The target is a BolA family protein from Pseudomonadota.

Target sequence: MNNSQRLERMQQLIQDALKPTQLEIIDDSHKHIGHAGARDGKGHFTVIIQSEALEGKRMLQQHRAVYDALGDMMETDIHALAIKVIK

Starting nanobody (VHH), numbered sequentially along the chain: DVQLVESGGGLVQAGGSLRLSCAASGFTVGDYDMYWGRQAPGKGREWVSGVEAGSDDTIYASSVKGRFTISRDNAKNTLYLQMNNLKPEDTALYYCARVVEIEPGLFTLYWGQGTQVTVSS

Predicted starting complex, target first:
Amino acid sequence: MNNSQRLERMQQLIQDALKPTQLEIIDDSHKHIGHAGARDGKGHFTVIIQSEALEGKRMLQQHRAVYDALGDMMETDIHALAIKVIK
Amino acid sequence: DVQLVESGGGLVQAGGSLRLSCAASGFTVGDYDMYWGRQAPGKGREWVSGVEAGSDDTIYASSVKGRFTISRDNAKNTLYLQMNNLKPEDTALYYCARVVEIEPGLFTLYWGQGTQVTVSS
Repeated sequence: MNNSQRLERMQQLIQDALKPTQLEIIDDSHKHIGHAGARDGKGHFTVIIQSEALEGKRMLQQHRAVYDALGDMMETDIHALAIKVIK
Repeated sequence: DVQLVESGGGLVQAGGSLRLSCAASGFTVGDYDMYWGRQAPGKGREWVSGVEAGSDDTIYASSVKGRFTISRDNAKNTLYLQMNNLKPEDTALYYCARVVEIEPGLFTLYWGQGTQVTVSS
């Protein structure tokens, strides 16, 4: 799966699970070229999200919700994930 | 510089107990949100439990709540996962992770190498 396909799949999974009012997914792989983890063919992504499903939750629960939405992609396609939850 | 080293895995019969350790170096374990995750054969990585910096509030996956207990010992700079009443479906490679704020409001995870837990029926 290429990074464009990864972005579309991530958007679909997060949209379905968390129904965000704002969602931006950024491919950060160029910022991490040369890091040992980047050599497994997986990407580095940033998720910027606003969702009612995350309101009132602590950061650990918010991050859990995003990881759970992405499911198996966390091992097959995503080497590193950074998360920003906006109000 | 930053290292997370998991240990305490092994082979155990169903119903048994294990305590996993995650020895941290290069940072103070109590200053960061910390997680345990696991990866079963043929599955993606599942989060298991977390503990919040400062408050020490804990959270658990529903599949392990009541059986697993996360804790930390700041004097030993070590995170623990006490696993009781183990089931074959708990068989997995178990990882600890540190939550890192890389920019204001932007967080990522730094994972250890993992320790294998195998539960026989």

All structures described here are computed models, and the binding outcomes drawn from them are predictions, not measurements.

## Trial 1: L106G + F107Y

Both mutations lie in the binder's CDR3 loop, where Leu106 rests on the target's strand at Ala82, Ile83 and Lys84. Neighboring Phe107 contacts target Met59 and His63 and shares a backbone hydrogen bond with Ile83.

Predicted binding is weaker, so the starting design remains the incumbent. No reliable pose emerges. Glycine removes a side chain and may loosen the loop, but neither mutation is tested alone.

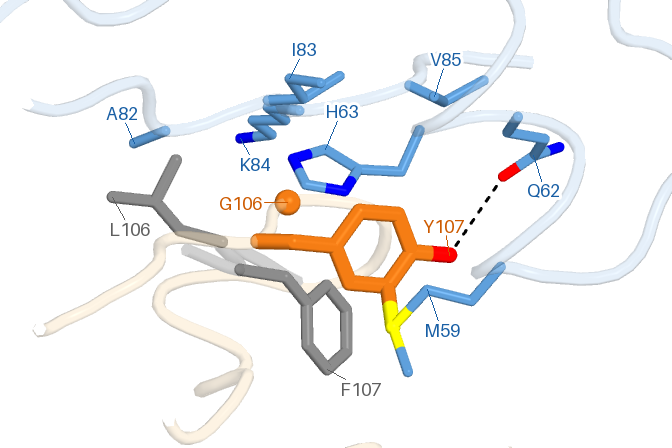
L106G + F107Y near target Met59, His63 and Ala82 to Val85, with old side chains gray, new ones orange and target residues blue. These views use one predicted model apiece and draw its polar contacts as dashes; only those that persist from model to model count as bonds in the text.

## Trial 2: D57Y

Asp57, in the binder's CDR2, forms a salt bridge with target Arg58.

Tyrosine is predicted to boost binding greatly, and the variant becomes the incumbent. Tyr57 lies against target Arg58 and Leu60 and hydrogen-bonds to Gln61. A broad ring covering this junction of loop and helix is apparently worth more than the charge pair.

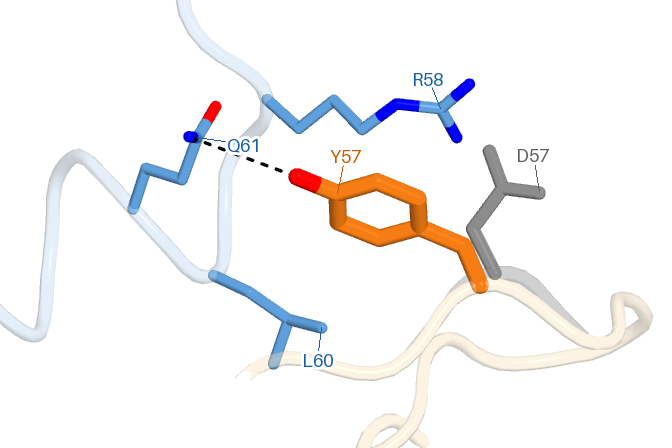
D57Y beside target Arg58, Leu60 and Gln61.

## Trial 3: Y35H + V99L

The binder's Tyr35, in CDR1, sits against target Leu60, while Val99 in CDR3 only grazes target Met59.

Computed binding goes up, and both mutations are carried forward. His35 has little contact with Leu60, but Leu99 reaches Met59 and His63 on the target's helix. Elsewhere, binder Ile59 gains target Arg64, and binder Trp47 replaces Leu109 against target Tyr67. The longer leucine may fill space left by valine, although the gain belongs to the pair.

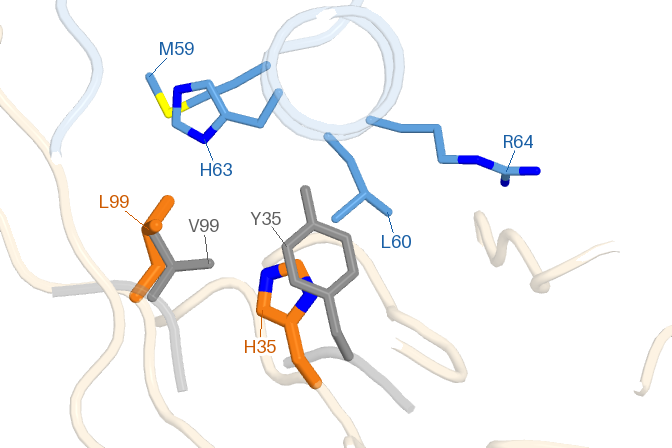
Y35H + V99L with target Met59, Leu60, His63 and Arg64.

## Trial 4: G50Y

Gly50, in the binder's CDR2, makes marginal contact with target Leu60.

The mutation is predicted to be strongly deleterious and is dropped. Tyr50 presses on Leu60, but binder Tyr57 loses that contact and binder Glu52 stops packing against target Arg58. The added ring probably crowds its neighbors, so a new contact can cost more than it supplies.

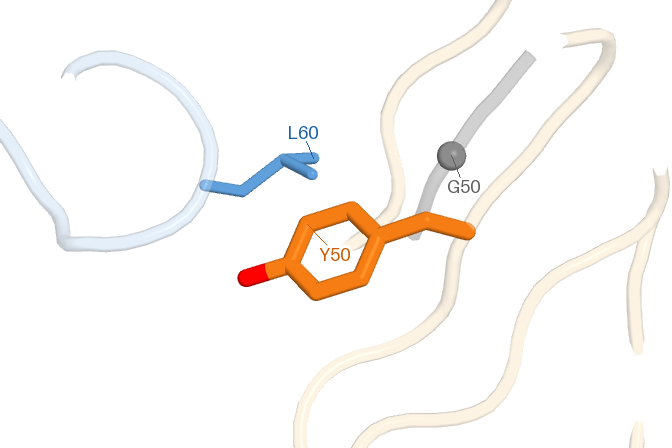
G50Y next to target Leu60.

## Trial 5: D33L + E52Y

Binder Asp33, in CDR1, touches target Leu60. Glu52, in CDR2, lies along target Arg58 and forms a salt bridge with it.

The variant is far inferior by the score, and the incumbent stands. Its placement on the target is too uncertain for contacts to explain the result, though tyrosine cannot preserve the salt bridge.

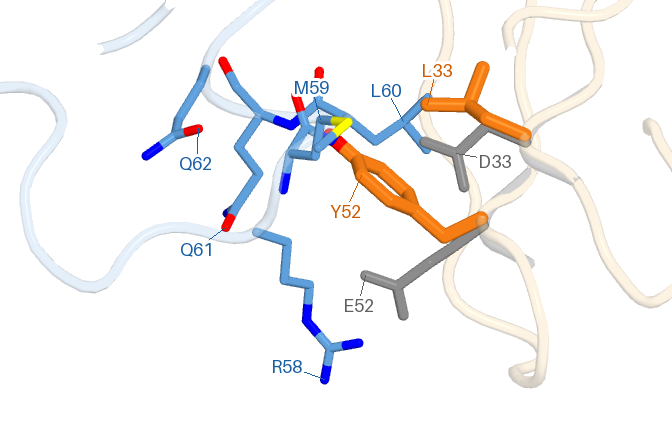
D33L + E52Y, laid onto the earlier design's pose, with target Arg58 through Gln62.

## Trial 6: E52D + L106I

Binder Glu52 pairs with target Arg58, and binder Leu106 spans target Thr46, Ala82, Ile83 and Lys84.

Together the mutations are predicted to be neutral, and they are not retained. Asp52 keeps the salt bridge and touches target Leu60, while binder Ser55 gains a hydrogen bond to Arg58. Ile106 holds only Lys84. Either both conservative changes are tolerated, or gains in one loop offset losses in the other.

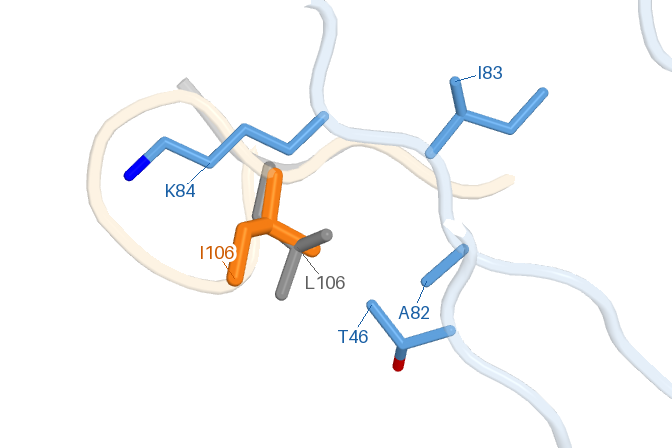
L106I with target Thr46, Ala82, Ile83 and Lys84.

## Trial 7: Y57H + G105Y

Binder Tyr57 covers target Arg58, Leu60 and Gln61, hydrogen-bonding to the last. Gly105 in CDR3 skims target Ile83 to Val85.

Computed binding goes down sharply, leaving the incumbent in place. His57 reaches only Arg58. Tyr105 meets Lys84, but binder Pro104 loses its backbone hydrogen bond to that residue. The smaller ring at 57, a reshaped CDR3, or both could be responsible.

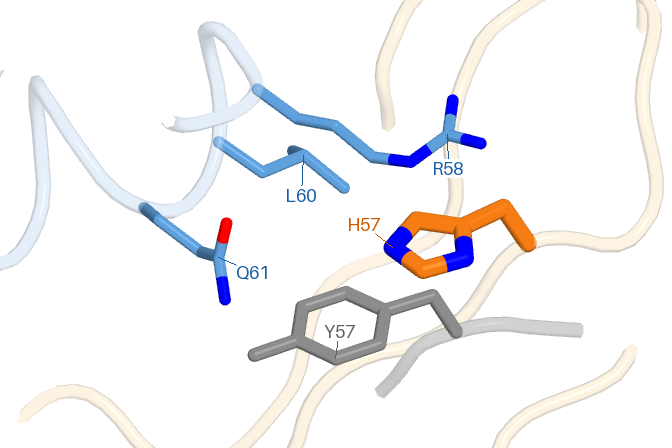
Y57H beside target Arg58, Leu60 and Gln61.

## Trial 8: E52Q + I102E

Binder Glu52 supplies the salt bridge to target Arg58, whereas Ile102 in CDR3 only brushes target Ala82.

Predicted binding is much weaker, and the pair is discarded. Gln52 offers Arg58 just a hydrogen bond, Glu102 finds no stable partner, and CDR3 loses contacts with target Thr46 and Lys84. Comparison with Asp52 in trial 6 suggests that charge matters more than length at 52, although Glu102 may share the blame.

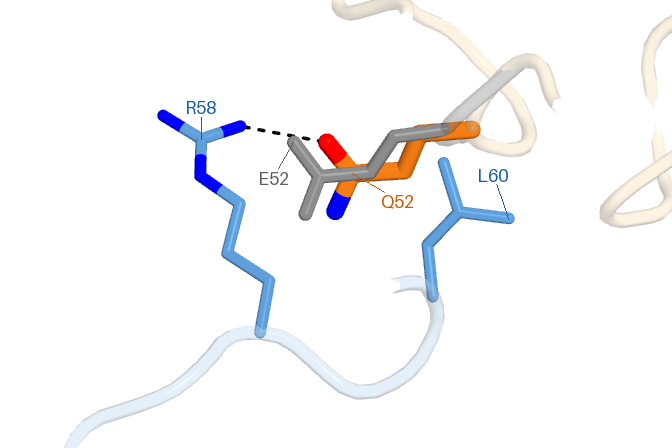
E52Q with target Arg58 and Leu60.

## Trial 9: I59A + L106A

Ile59, in the binder's CDR2, contacts target Leu60 and Arg64. Binder Leu106 lies across the target's strands at Thr46 and Ala82 to Lys84.

The pair is predicted to diminish binding and is set aside. Both alanines scarcely reach the target, and binder Tyr57 slips off Leu60. Methyl groups presumably bury too little surface to replace these larger hydrophobic side chains.

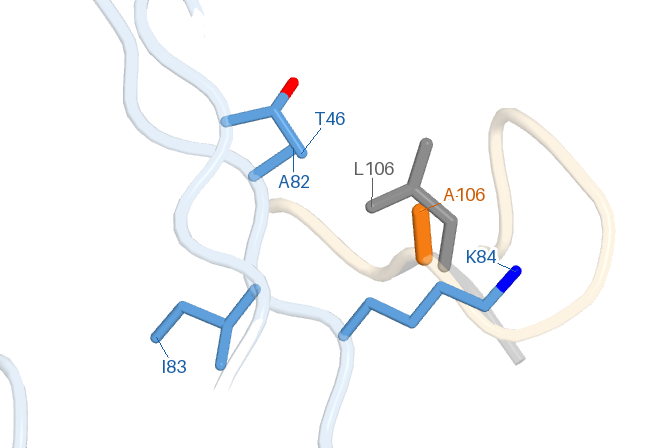
L106A facing target Thr46, Ala82, Ile83 and Lys84.

## Trial 10: V51S + Y57R

In the binder's CDR2, Val51 lightly touches target Leu60, while Tyr57 engages target Arg58, Leu60 and Gln61.

The variant is inferior by the score, so the incumbent is unchanged. Ser51 makes no lasting contact. Arg57 lies only against Arg58, bringing two positive charges together. Repulsion and lost ring packing are plausible causes.

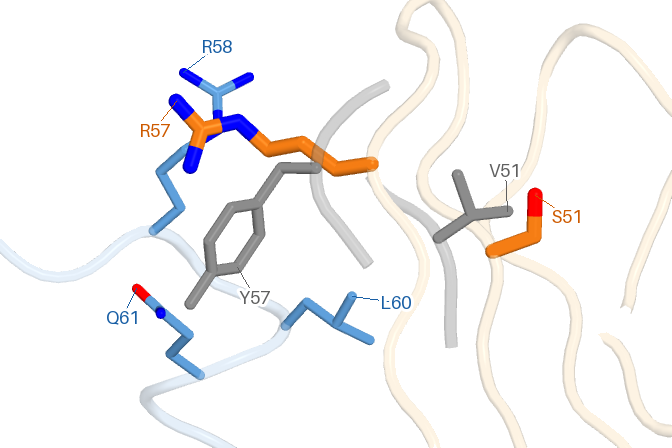
V51S + Y57R near target Arg58, Leu60 and Gln61.

## Trial 11: L106E + L109F

Binder Leu106 covers target Thr46 and Ala82 to Lys84. Farther along CDR3, Leu109 just reaches target Tyr67.

Computed binding goes down, and neither mutation is kept. Phe109 packs against Tyr67. Glu106 retains most of leucine's contacts but sits near the like charge of target Asp28, which may make an acid costly here despite the nearby lysine.

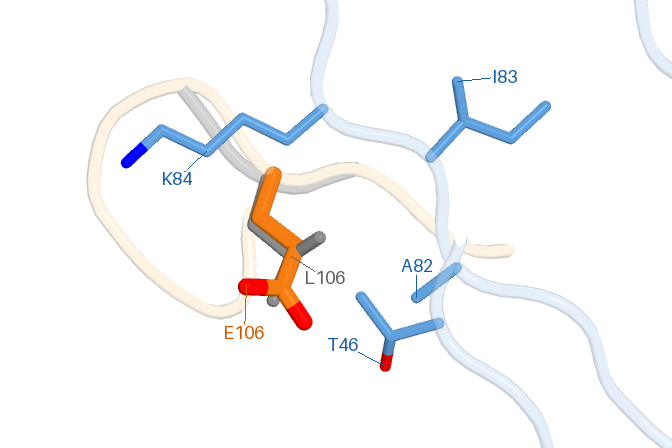
L106E with target Thr46, Ala82, Ile83 and Lys84.

## Trial 12: S55P + P104W

Ser55 in the binder's CDR2 grazes target Arg58, and Pro104 in CDR3 makes a backbone hydrogen bond to target Lys84.

The combination is predicted to be deleterious, and the incumbent stays. Both contacts survive, so they do not explain the result. Binder Trp47 and Leu99 lose target Tyr67 and Met59, respectively, perhaps because adding one proline and removing another shifts the loops.

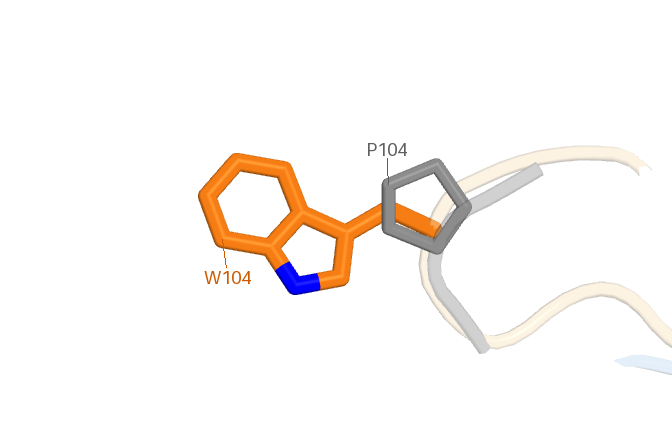
P104W, with no target residue close enough to be drawn.

## Trial 13: Y57F + F107Y

Binder Tyr57 rests on target Arg58, Leu60 and Gln61, with a hydrogen bond to Gln61. Binder Phe107 contacts target Met59 and His63 and bonds to the backbone of Ile83.

Predicted binding is stronger, and this variant becomes the incumbent. Phe57 keeps the packing without the hydrogen bond, suggesting that the ring is what counts. Tyr107 preserves phenylalanine's contacts, and its presence here points toward L106G as the liability in trial 1. A close approach between binder Glu46 and target Glu75, both negative, also disappears, but the contacts do not clearly account for the gain.

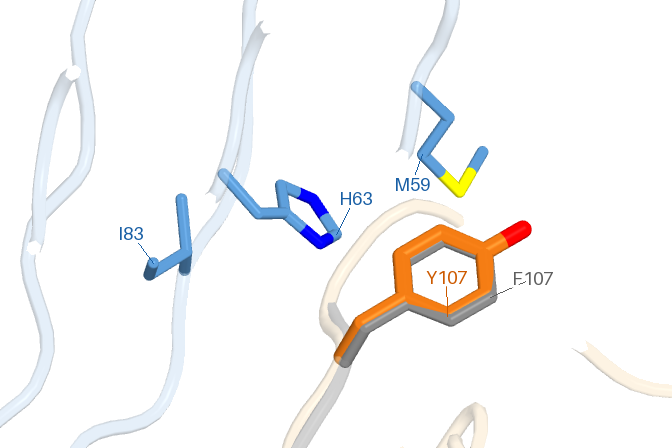
F107Y with target Met59, His63 and Ile83.

## Trial 14: S55F + L109F

Binder Ser55 and Leu109 make only glancing contact with target Arg58 and Tyr67, respectively.

The mutations are predicted to diminish binding greatly and are dropped. Phe55 has no consistent partner, while Phe109 again meets Tyr67. These contacts leave the size of the loss unexplained. Both variants carrying Phe109 fare worse, but neither isolates it.

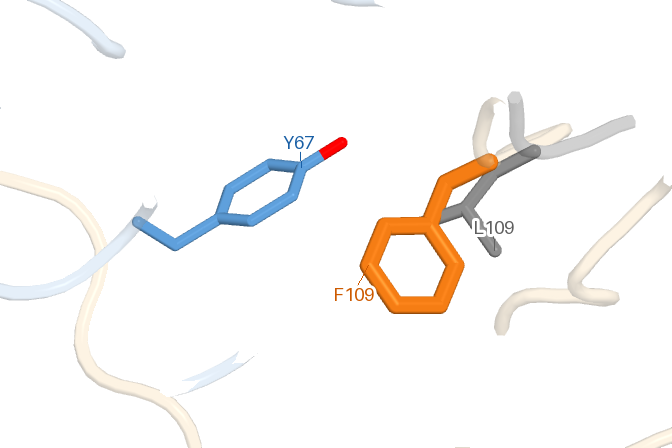
L109F beside target Tyr67.

## Trial 15: D33E + L106N

Binder Asp33 touches target Leu60, and binder Leu106 bridges target Thr46 and Ala82 to Lys84.

This variant is inferior by the score and is not adopted. Glu33 still contacts Leu60, although binder Phe57 no longer does. Asn106 retains only Lys84, and binder Pro104 loses its hydrogen bond. The result fits a preference for a sizable nonpolar residue at 106, though Glu33 may contribute.

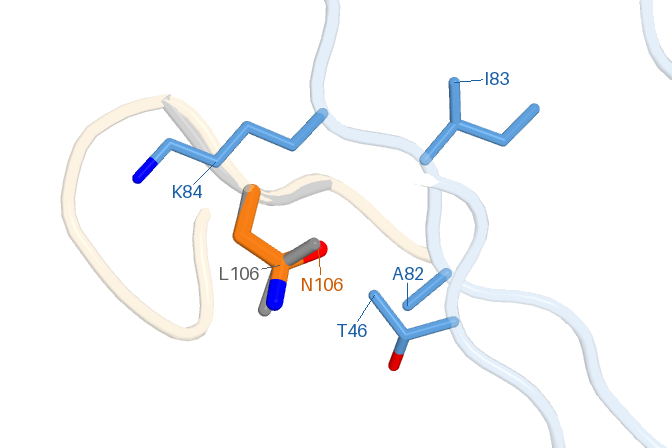
L106N near target Thr46, Ala82, Ile83 and Lys84.

## Trial 16: L109D

Leu109, in the binder's CDR3, sits at the edge of contact with Tyr67 on the target's helix.

Computed binding goes down steeply, and the incumbent is retained. Asp109 hydrogen-bonds to Tyr67, but this probably fails to repay the cost of partly withdrawing a charge from water. Even a residue with little direct contact can be sensitive to substitution.

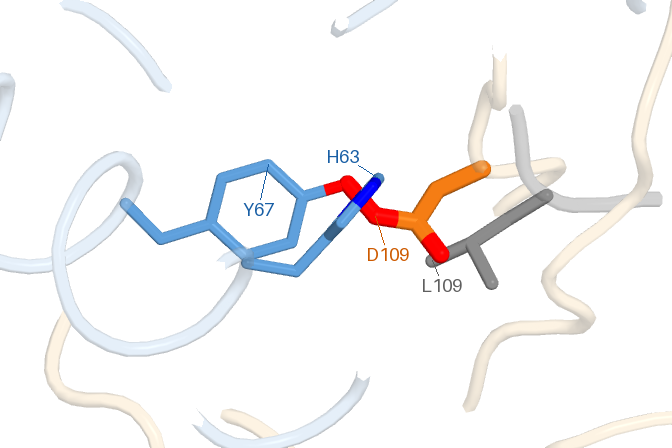
L109D with target His63 and Tyr67.

## The resulting design

The best design is the incumbent from trial 13. It differs from the start by Y35H + D57F + V99L + F107Y, and its predicted binding is far stronger, with a confidently modeled interface.

Final sequence: DVQLVESGGGLVQAGGSLRLSCAASGFTVGDYDMHWGRQAPGKGREWVSGVEAGSDFTIYASSVKGRFTISRDNAKNTLYLQMNNLKPEDTALYYCARLVEIEPGLYTLYWGQGTQVTVSS

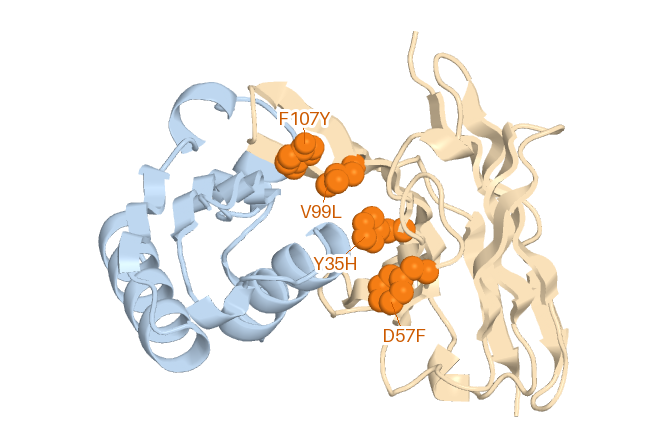
The whole final complex, with the target pale blue, the binder pale orange and side chains that differ from the start as orange spheres.

## What the target asks of a binder

Around target Arg58, Leu60 and Gln61, the predictions favor phenylalanine or tyrosine at binder position 57, the site of the only gain traced to a single mutation. They also appear to favor an acid at 52 to pair with Arg58. Binder Asp33, His35 and Ile59 surround Leu60, while binder Trp47 and Ile59 meet target Arg64.

In CDR3, the favored arrangement places Leu99 against target His63, an aromatic ring at 107 against target Met59 and His63, and a large aliphatic residue at 106 across the target's strands. Hydrogen bonds involving backbone atoms tie binder Pro104, Tyr107 and Thr108 to target Lys84, Ile83 and Leu81, respectively.

Single mutations show that the predictions disfavor a bulky ring at binder position 50 and an acid at 109. With less certainty, paired mutations argue against histidine or arginine at 57, an uncharged residue at 52, small or polar residues at 106, and phenylalanine at 109.